The target is a bacterial PD(D/E)XK endonuclease domain-containing protein.

Target sequence: MRSIGQRGELLVAERLIAHGWGVAHPLSDTARFDLLTVKGDRLLRVQVKSTQKQHSYKDSRPHYQFQLAHGLSSKKRYDPHDVDFFICCALDTQKFWVIPYGAIRSLTLKIYNGKTGKIHAYREAWHLLECDKE

Starting antibody Fv, with heavy chain (HC) and light chain (LC) each numbered sequentially: VH: DVQLQESGPGLVKPSQSLSLTCSVTGYSITGIYEWNWIRQFPGNKLEWMGYIIFRDYTAYNPSLKNRVSITRDTSKNQFFLKLNSVTAEDTARYYCTRQGGFDDYWGQGTLVTVSA VL: DIVMTQSQKFMSTSVGDRVSITCKASQNIDDVLAWYQQKPGQSPKLLIYSASSRYTGVPDRFTGSGSGTDFTLTINNMKSEDLADYFCQQLLNEPLTFGAGTKLELK

Predicted complex (target, then binder):
């Protein structure tokens, strides 16, 4: 599980650099984000979530599933002051979703195949990192 | 401290348009959060009417039969509800809300009565 | 449209009781459900997000459970300040529909 997370962070960092962002990794394990990304005056705290394969369960369609919860033993949201974006990475297909904190509606994010739902607007949405400052 | 405040006429005649303003302080409406209108009828039933998000993308409740539009003025940090061709069945308390990121911001609500 | 059904419009209860309010979705909504409390003269207030997570400041006696189509809000050790209307809302697909509400009343 650690190697999946490390691979995800490296892939996301590469994509951020490719889009002109500087990337820093916190040295301390107490940081509440995985990456800090910078372009000009814009500085964003990024939480990377990774999965290696689609989840397939009984009568449900295949989907990627990401846990956006904070903490090991309970489902709690990240503090909105600690995370600006979730970047979710499917390692098997190298698909990325760039999701602002304010756009999440559930701590268990399921992303189905097909082009239905609002979540597909965040597919490869690296341009949202440059949206107007709040 | 994010705050939302509804304003507009409390009385509207049938067949006219209802227009409401939501004034937002403490946060810019240009973000990715969802800026909603929700109404509550006599008898307490809640109905989501629609929202506006960044780049003026909107979504509306089909039950409103295309009578609704939601717009915003980012320079004033306000967003607006317009409901056309109102009837007495549109009498309700109208709330503006910000949803997303599991935050809970509602205005006080404003009562709108549709009466001849 | 996803229909949210709260089958009991009124529930009589007593201080100290354990109360369970149900909400049923007409189709699978995973855990994309919120619970709200509304007291007279106030706006609805968020209690539970993501079906089971308590919002900041919500007492431990409120718990949410369920996924898919069947959801429950449980109030352990009911207090007089908990007398209110309770609504569920699904947030998976537009229109973002609410249940009709459940009013808690004293016996």
């Amino acid at each position: 599980m650690r190697s999946i997370g490390q691979r995800g962070e490296l892939l996301v960092a590469e994509r951020l650099i490719a889009h002109g962002w500087g990337v820093a990794h916190p040295l301390s394990d107490t940081a509440r984000f995985d990456l800090l990304t910078v372009k000009g005056d814009r500085l964003l705290r990024v939480q990377v979530k990774s999965t290696q394969k689609q989840h397939s369960y009984k009568d449900s369609r295949p989907h990627y599933q990401f846990q956006l919860a904070h903490g090991l033993s309970s489902k709690k949201r990240y503090d909105p002051h600690d995370v600006d974006f979730f970047i979710c990475c499917a390692l098997d297909t190298q698909k990325f979703w760039v999701i602002p904190y304010g756009a999440i509606r559930s701590l268990t994010l399921k992303i189905y195949n097909g082009k239905t739902g609002k979540i597909h607007a965040y597919r490869e949405a690296w341009h949202l990192l440059e949206c107007d400052k709040e | 401290d994010v705050q939302l405040q509804e304003s507009g006429p409390g009385l509207v005649k049938p067949s006219q348009s209802l227009s409401l303003t939501c004034s937002v302080t403490g946060y810019s409406i240009t973000g990715i959060y969802e800026w909603n209108w929700i109404r509550q009828f006599p008898g307490n039933k809640l109905e989501w009417m629609g929202y506006i998000i960044f780049r003026d993308y909107t979504a509306y409740n089909p039950s409103l039969k295309n009578r609704v539009s939601i717009t915003r003025d980012t320079s004033k940090n306000q967003f607006f509800l317009k409901l056309n061709s109102v009837t007495a069945e549109d009498t309700a308390r109208y709330y503006c809300t910000r949803q997303g990121g599991f935050d809970d911001y509602w205005g006080q609500g404003t009562l709108v009565t549709v009466s001849a | 449209d996803i229909v949210m059904t709260q089958s009991q419009k009124f529930m009589s209860t007593s201080v100290g009781d354990r109360v369970s309010i149900t909400c049923k979705a007409s189709q699978n909504i995973d855990d994309v459900l919120a619970w709200y409390q509304q007291k007279p003269g106030q706006s609805p207030k968020l209690l539970i997000y993501s079906a089971s997570s308590r919002y900041t400041g919500v007492p431990d006696r409120f718990t949410g459970s369920g996924s898919g189509t069947d959801f429950t809000l449980t109030i352990n050790n009911m207090k007089s300040e908990d007398l209110a209307d309770y609504f569920c809302q699904q947030l998976l697909n537009e229109p973002l529909t609410f249940g009709a509400g459940t009013k808690l009343e004293l016996k």

Every structure and binding effect described here is predicted by computation rather than measured.

## HC Y33T

HC Y33T probably leaves the binder holding the target far less tightly than the starting design, the first incumbent. In CDR-H1, Y33 lies against target G102, whereas the threonine mutant yields no reliable model of the complex. That modest contact does not by itself explain so large a loss.

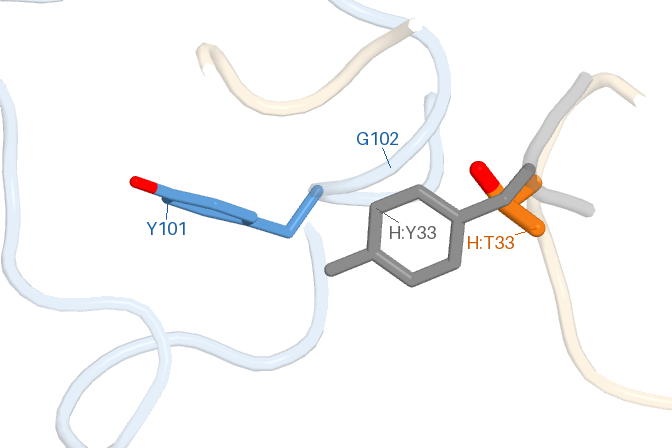
HC Y33T beside target Y101 and G102, with the old side chain in gray, the new one in orange and target residues in blue. Here and below, any dashes link polar atoms that lie close in one sampled model; the text follows the consensus of the predictions, so the two can differ.

## LC L96R

Carrying LC L96R, the binder is predicted to be severely impaired relative to the incumbent. L96, in CDR-L3, rests against target R105, and the mutant cannot be placed with confidence. A plausible cause is that the swap sets one positive charge against another.

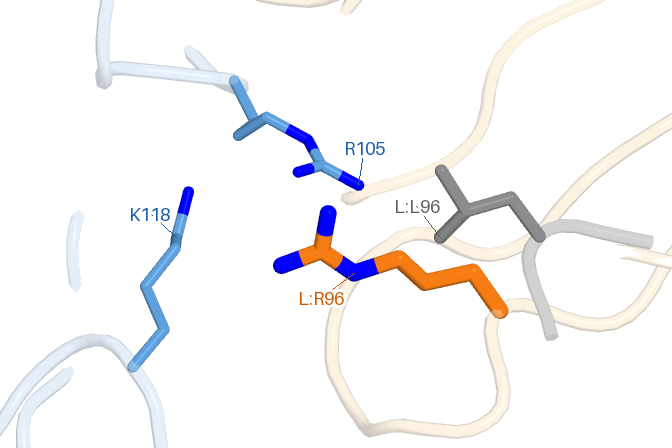
LC L96R near target R105 and K118.

## HC F102N and LC D31E

With HC F102N and LC D31E, the binder is expected to bind much more loosely. In CDR-H3, F102 nestles against target R77 and the I104–L107 loop, while LC D31, in CDR-L1, hydrogen-bonds to target S106. No dependable pose emerges for the mutant. Losing the ring or lengthening the acid could each be responsible.

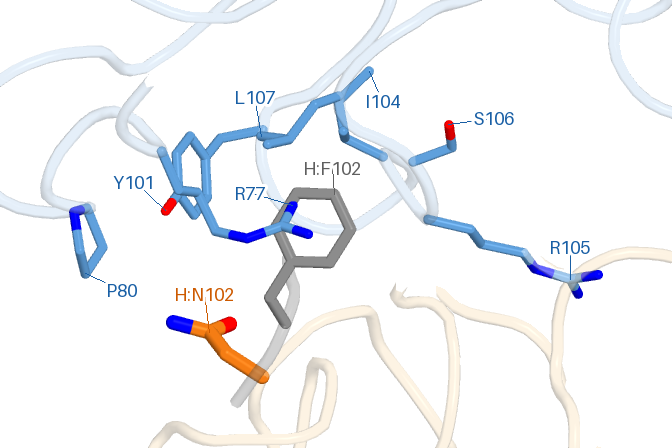
HC F102N among target R77 and I104–L107.

## HC I32N and R55G

Together, HC I32N and R55G improve predicted affinity. In CDR-H1, I32 contacts target P100 and G102, and asparagine keeps the P100 contact. In CDR-H2, R55 only grazes target H127, and glycine makes no lasting contact. The contacts do not explain the gain, and neither swap can be credited alone. Both are carried forward in the new incumbent.

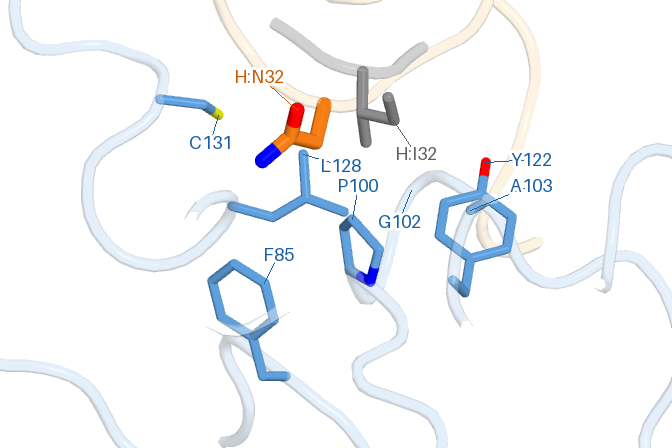
HC I32N near target P100, G102 and A103.

## HC G101I

With HC G101I, computed affinity falls far below the incumbent's. The backbone of this CDR-H3 glycine hydrogen-bonds to target R77, Y101 and I104, and the mutant has no trustworthy pose. Such a close approach probably leaves no room for a branched side chain, or needs a backbone conformation that isoleucine disfavors.

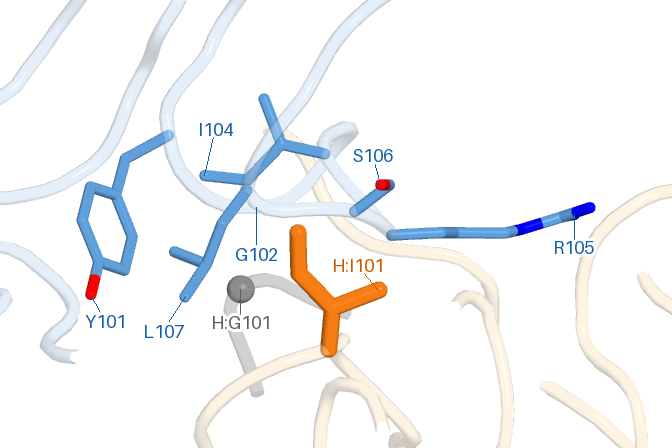
HC G101I, laid onto the earlier design's pose, beside target Y101, G102 and I104–L107.

## HC F102D

Introducing HC F102D is predicted to lower binding sharply. Aspartate replaces the ring that spans target R77 and I104–L107, and the complex can no longer be modelled convincingly. Although target arginines are close, the site seems to need a broad nonpolar surface more than a countercharge.

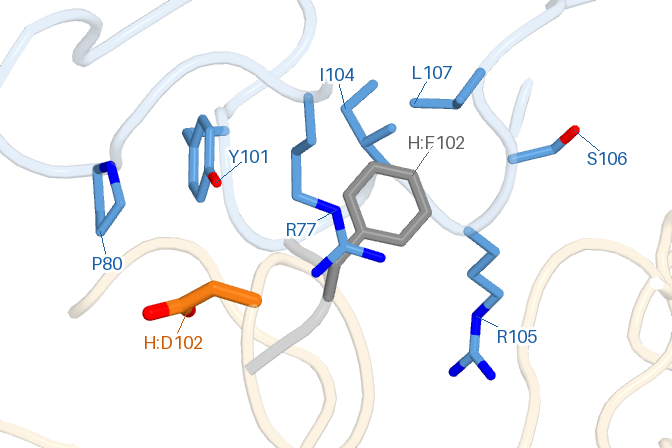
HC F102D among target R77 and I104–L107.

## HC F102Y

HC F102Y probably leaves the binder holding the target less tightly. Tyrosine retains the packing of phenylalanine and adds a hydrogen bond to the backbone of target S106. However, LC Y49, S53 and L91 lose their hydrogen bonds to target R77, K75 and R105, respectively. Accommodating the hydroxyl may disturb the neighboring LC contacts by more than its own bond repays.

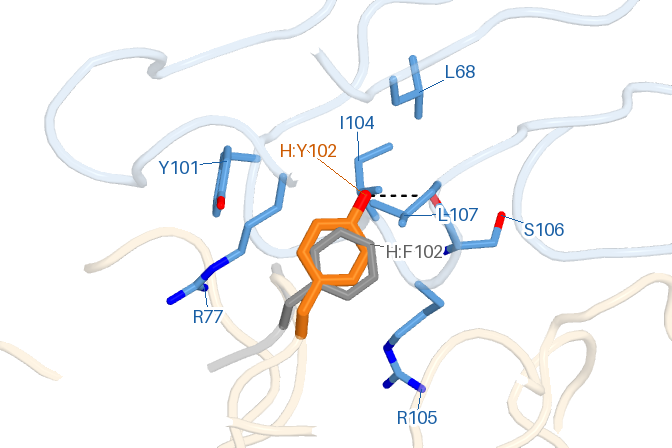
HC F102Y among target L68, R77 and I104–L107.

## HC Y51R

Carrying HC Y51R, the binder improves on the incumbent in predicted binding. In CDR-H2, Y51 hydrogen-bonds to target R105, whereas arginine has no persistent partner. Elsewhere, LC D30 trades its salt bridge with target K110 for a hydrogen bond to target Y112, LC S50 gains a bond to target S106, and LC Y49 lets go of target R77. The benefit may therefore be indirect, arising from a resettled interface. This mutant becomes the incumbent.

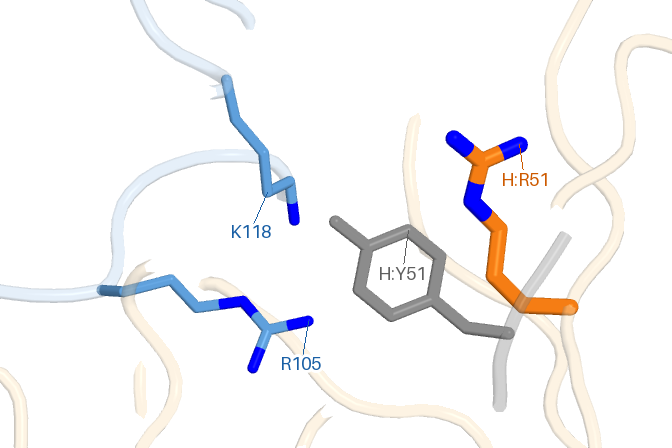
HC Y51R near target R105 and K118.

## HC G100R and LC L91I

With HC G100R and LC L91I, the modelled binder holds the target far more loosely. HC G100, in CDR-H3, brushes target G102, I104 and R105, and LC L91, in CDR-L3, leans on the same R105. The mutant finds no credible pose. Crowding and repulsion from the new arginine are plausible, but the reshaped LC side chain may also contribute.

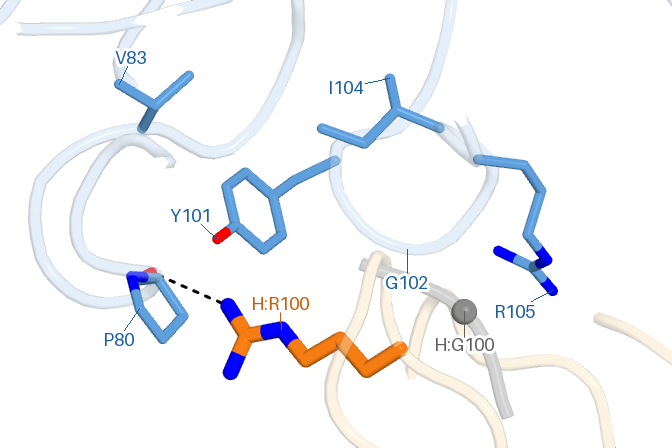
HC G100R near target Y101, G102, I104 and R105.

## HC D103H

HC D103H weakens predicted affinity. In CDR-H3, D103 forms a salt bridge with target R77. Histidine instead hydrogen-bonds to that arginine and packs against it and target P80, while new contacts appear elsewhere, including a bond from LC T56 to target R77. These apparently fail to make up for the lost charge pair.

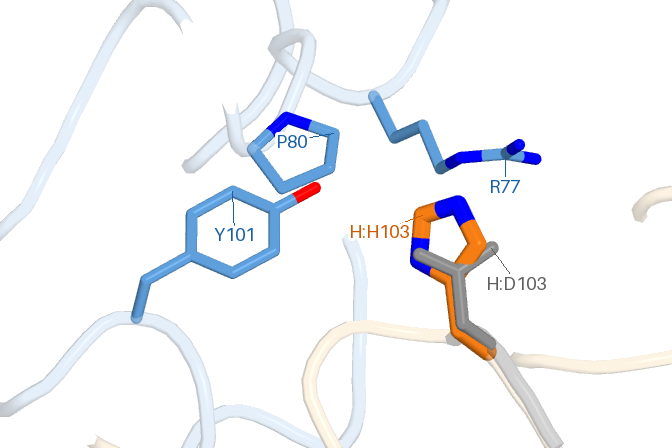
HC D103H beside target R77, P80 and Y101.

## LC D30R

With LC D30R, computed affinity is greatly diminished. In CDR-L1, D30 sits against target K110 and Y112 and hydrogen-bonds to the tyrosine. Arginine gives up Y112, bonds to target S106 and brings its positive charge close to K110. LC S50 and HC N32 lose hydrogen bonds, although LC D31 gains a salt bridge with target K75 and LC Y49 regains target R77. Repulsion and the lost Y112 contact probably both matter.

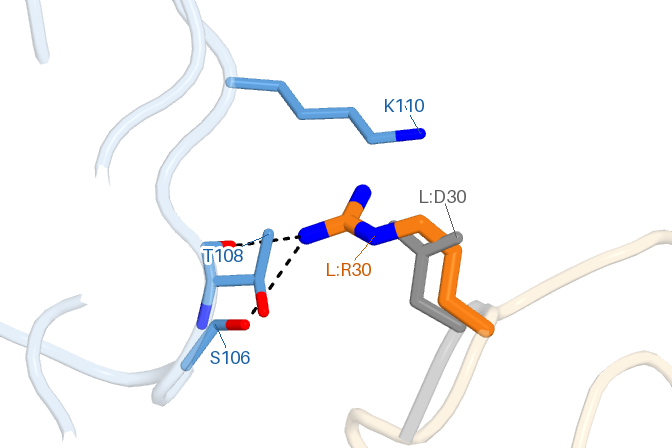
LC D30R near target S106, T108 and K110, with the old binder laid onto the new pose.

## LC S53N

Introducing LC S53N is expected to leave binding about as it is. In CDR-L2, serine makes only glancing contact with target L107, and asparagine does little more with target K75 and L107. This peripheral position seems to accept either small polar residue. The incumbent keeps serine.

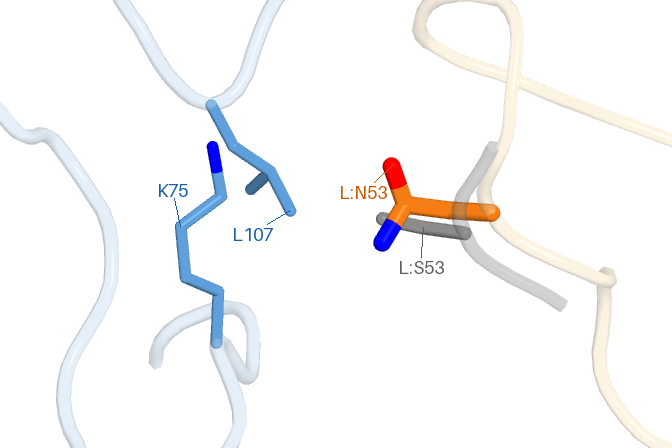
LC S53N near target K75 and L107.

## HC Y33D, I53A, F54L and A59V

The combination of HC Y33D, I53A, F54L and A59V probably leaves the binder holding the target more tightly. In CDR-H2, F54 contacts target L128 and C131, and leucine extends this patch to target F85, P100 and D132. D33 scarcely reaches target G102, while HC positions 53 and 59 have no stable contact before or after. HC N32 gains hydrogen bonds to the backbone of target D84 and G102, and HC E34 meets target A103, though HC G101 and LC S50 lose bonds to target I104 and S106.

A better fit of leucine is an attractive explanation, but no mutant isolates it. Despite the Y33T result, a ring at HC 33 is evidently dispensable in this setting. All four swaps pass into the new incumbent.

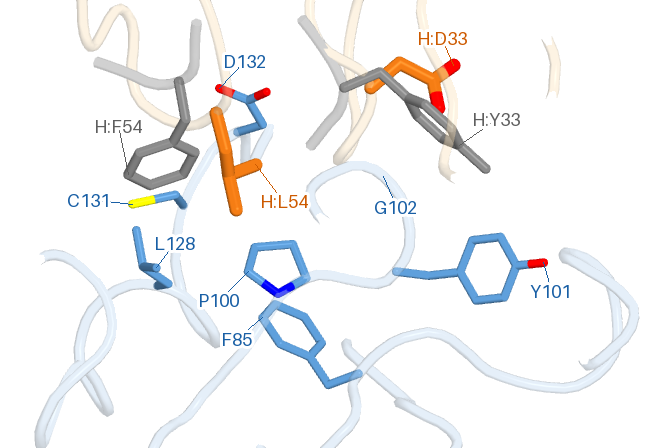
HC F54L and Y33D near target F85, P100, G102, L128, C131 and D132.

## HC N32R and D103P

Carrying HC N32R and D103P, the binder is predicted to be heavily impaired. R32 exchanges the contacts of asparagine for a salt bridge with target D84, bonds to the backbone of target P80 and V83, and packing on target Y101, but it also approaches the positive target R45. P103 forfeits the salt bridge with target R77. The binder shifts, and HC E34 loses its pairing with target K118. Either swap could drive the loss.

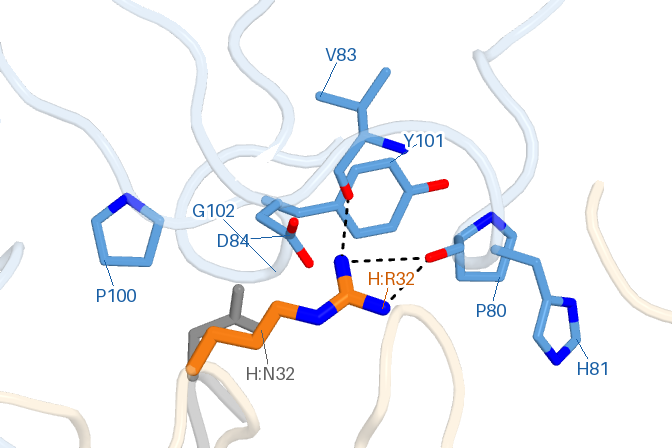
HC N32R near target P80, V83, D84 and Y101.

## HC F102W and LC D30M

With HC F102W and LC D30M, binding is expected to be much looser. Tryptophan keeps the contacts of phenylalanine and also reaches target Y101. Methionine stays against target K110 but loses target Y112, and LC Y49 and E94 come away from target L107 and K118. The larger ring may wedge the LC outward, although its effect cannot be separated from the loss of the aspartate.

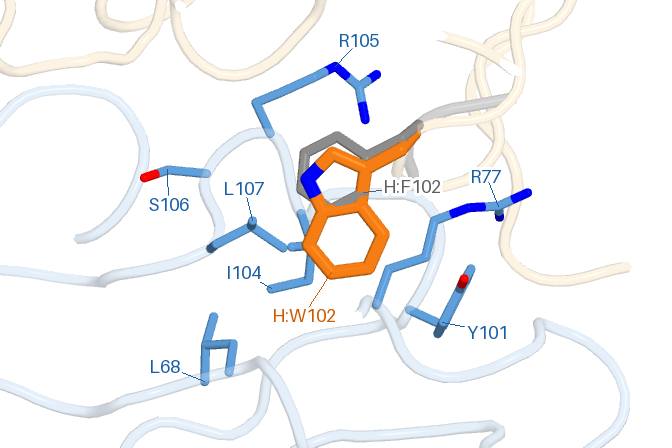
HC F102W among target R77, Y101 and I104–L107.

## What the predictions favor

The best design carries HC I32N, Y33D, Y51R, I53A, F54L, R55G and A59V with an unchanged LC. It has a confidently modelled interface and is predicted to bind far better than the starting design.

Final sequence: VH: DVQLQESGPGLVKPSQSLSLTCSVTGYSITGNDEWNWIRQFPGNKLEWMGRIALGDYTVYNPSLKNRVSITRDTSKNQFFLKLNSVTAEDTARYYCTRQGGFDDYWGQGTLVTVSA VL: DIVMTQSQKFMSTSVGDRVSITCKASQNIDDVLAWYQQKPGQSPKLLIYSASSRYTGVPDRFTGSGSGTDFTLTINNMKSEDLADYFCQQLLNEPLTFGAGTKLELK

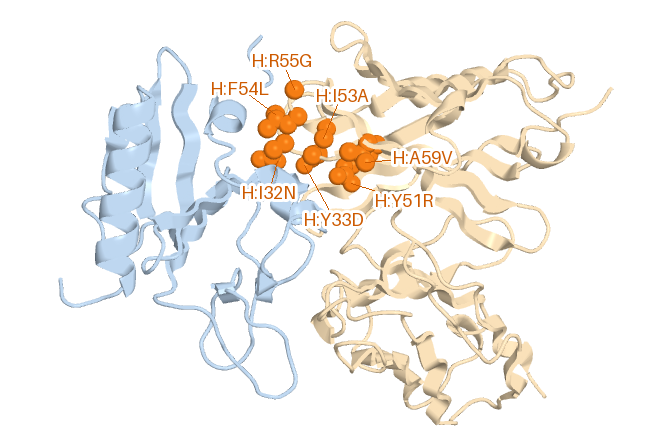
The final complex, with the target in pale blue, the binder in pale orange and side chains that differ from the start as orange spheres.

The predictions favor a binder centered on target R77 and the I104–L107 loop. They prefer phenylalanine at HC 102 to every alternative tried, with glycine at HC 101 allowing close backbone bonding. Around the positive charges of the target, they favor acids: HC D103 at target R77, HC E34 at target R105 and K118, and LC D30 beside target K110, where it bonds to target Y112. Leucines at LC 91 and 96 are best retained near target R105, as is the glycine at HC 100.

A second patch pairs HC L54 with target F85, P100, L128 and C131, while the small amide of HC N32 bonds to the nearby target backbone. Both arrive alongside other swaps, so their individual value is uncertain.

The models argue against extra bulk or polarity in the core of CDR-H3, threonine at HC 33, and arginine at LC 30 or 96. Positive charge is not excluded everywhere, since HC R51 lies against target K118 in the best design. Added contacts are not favored for their own sake, as several mutants gain them while displacing existing ones and lose predicted affinity.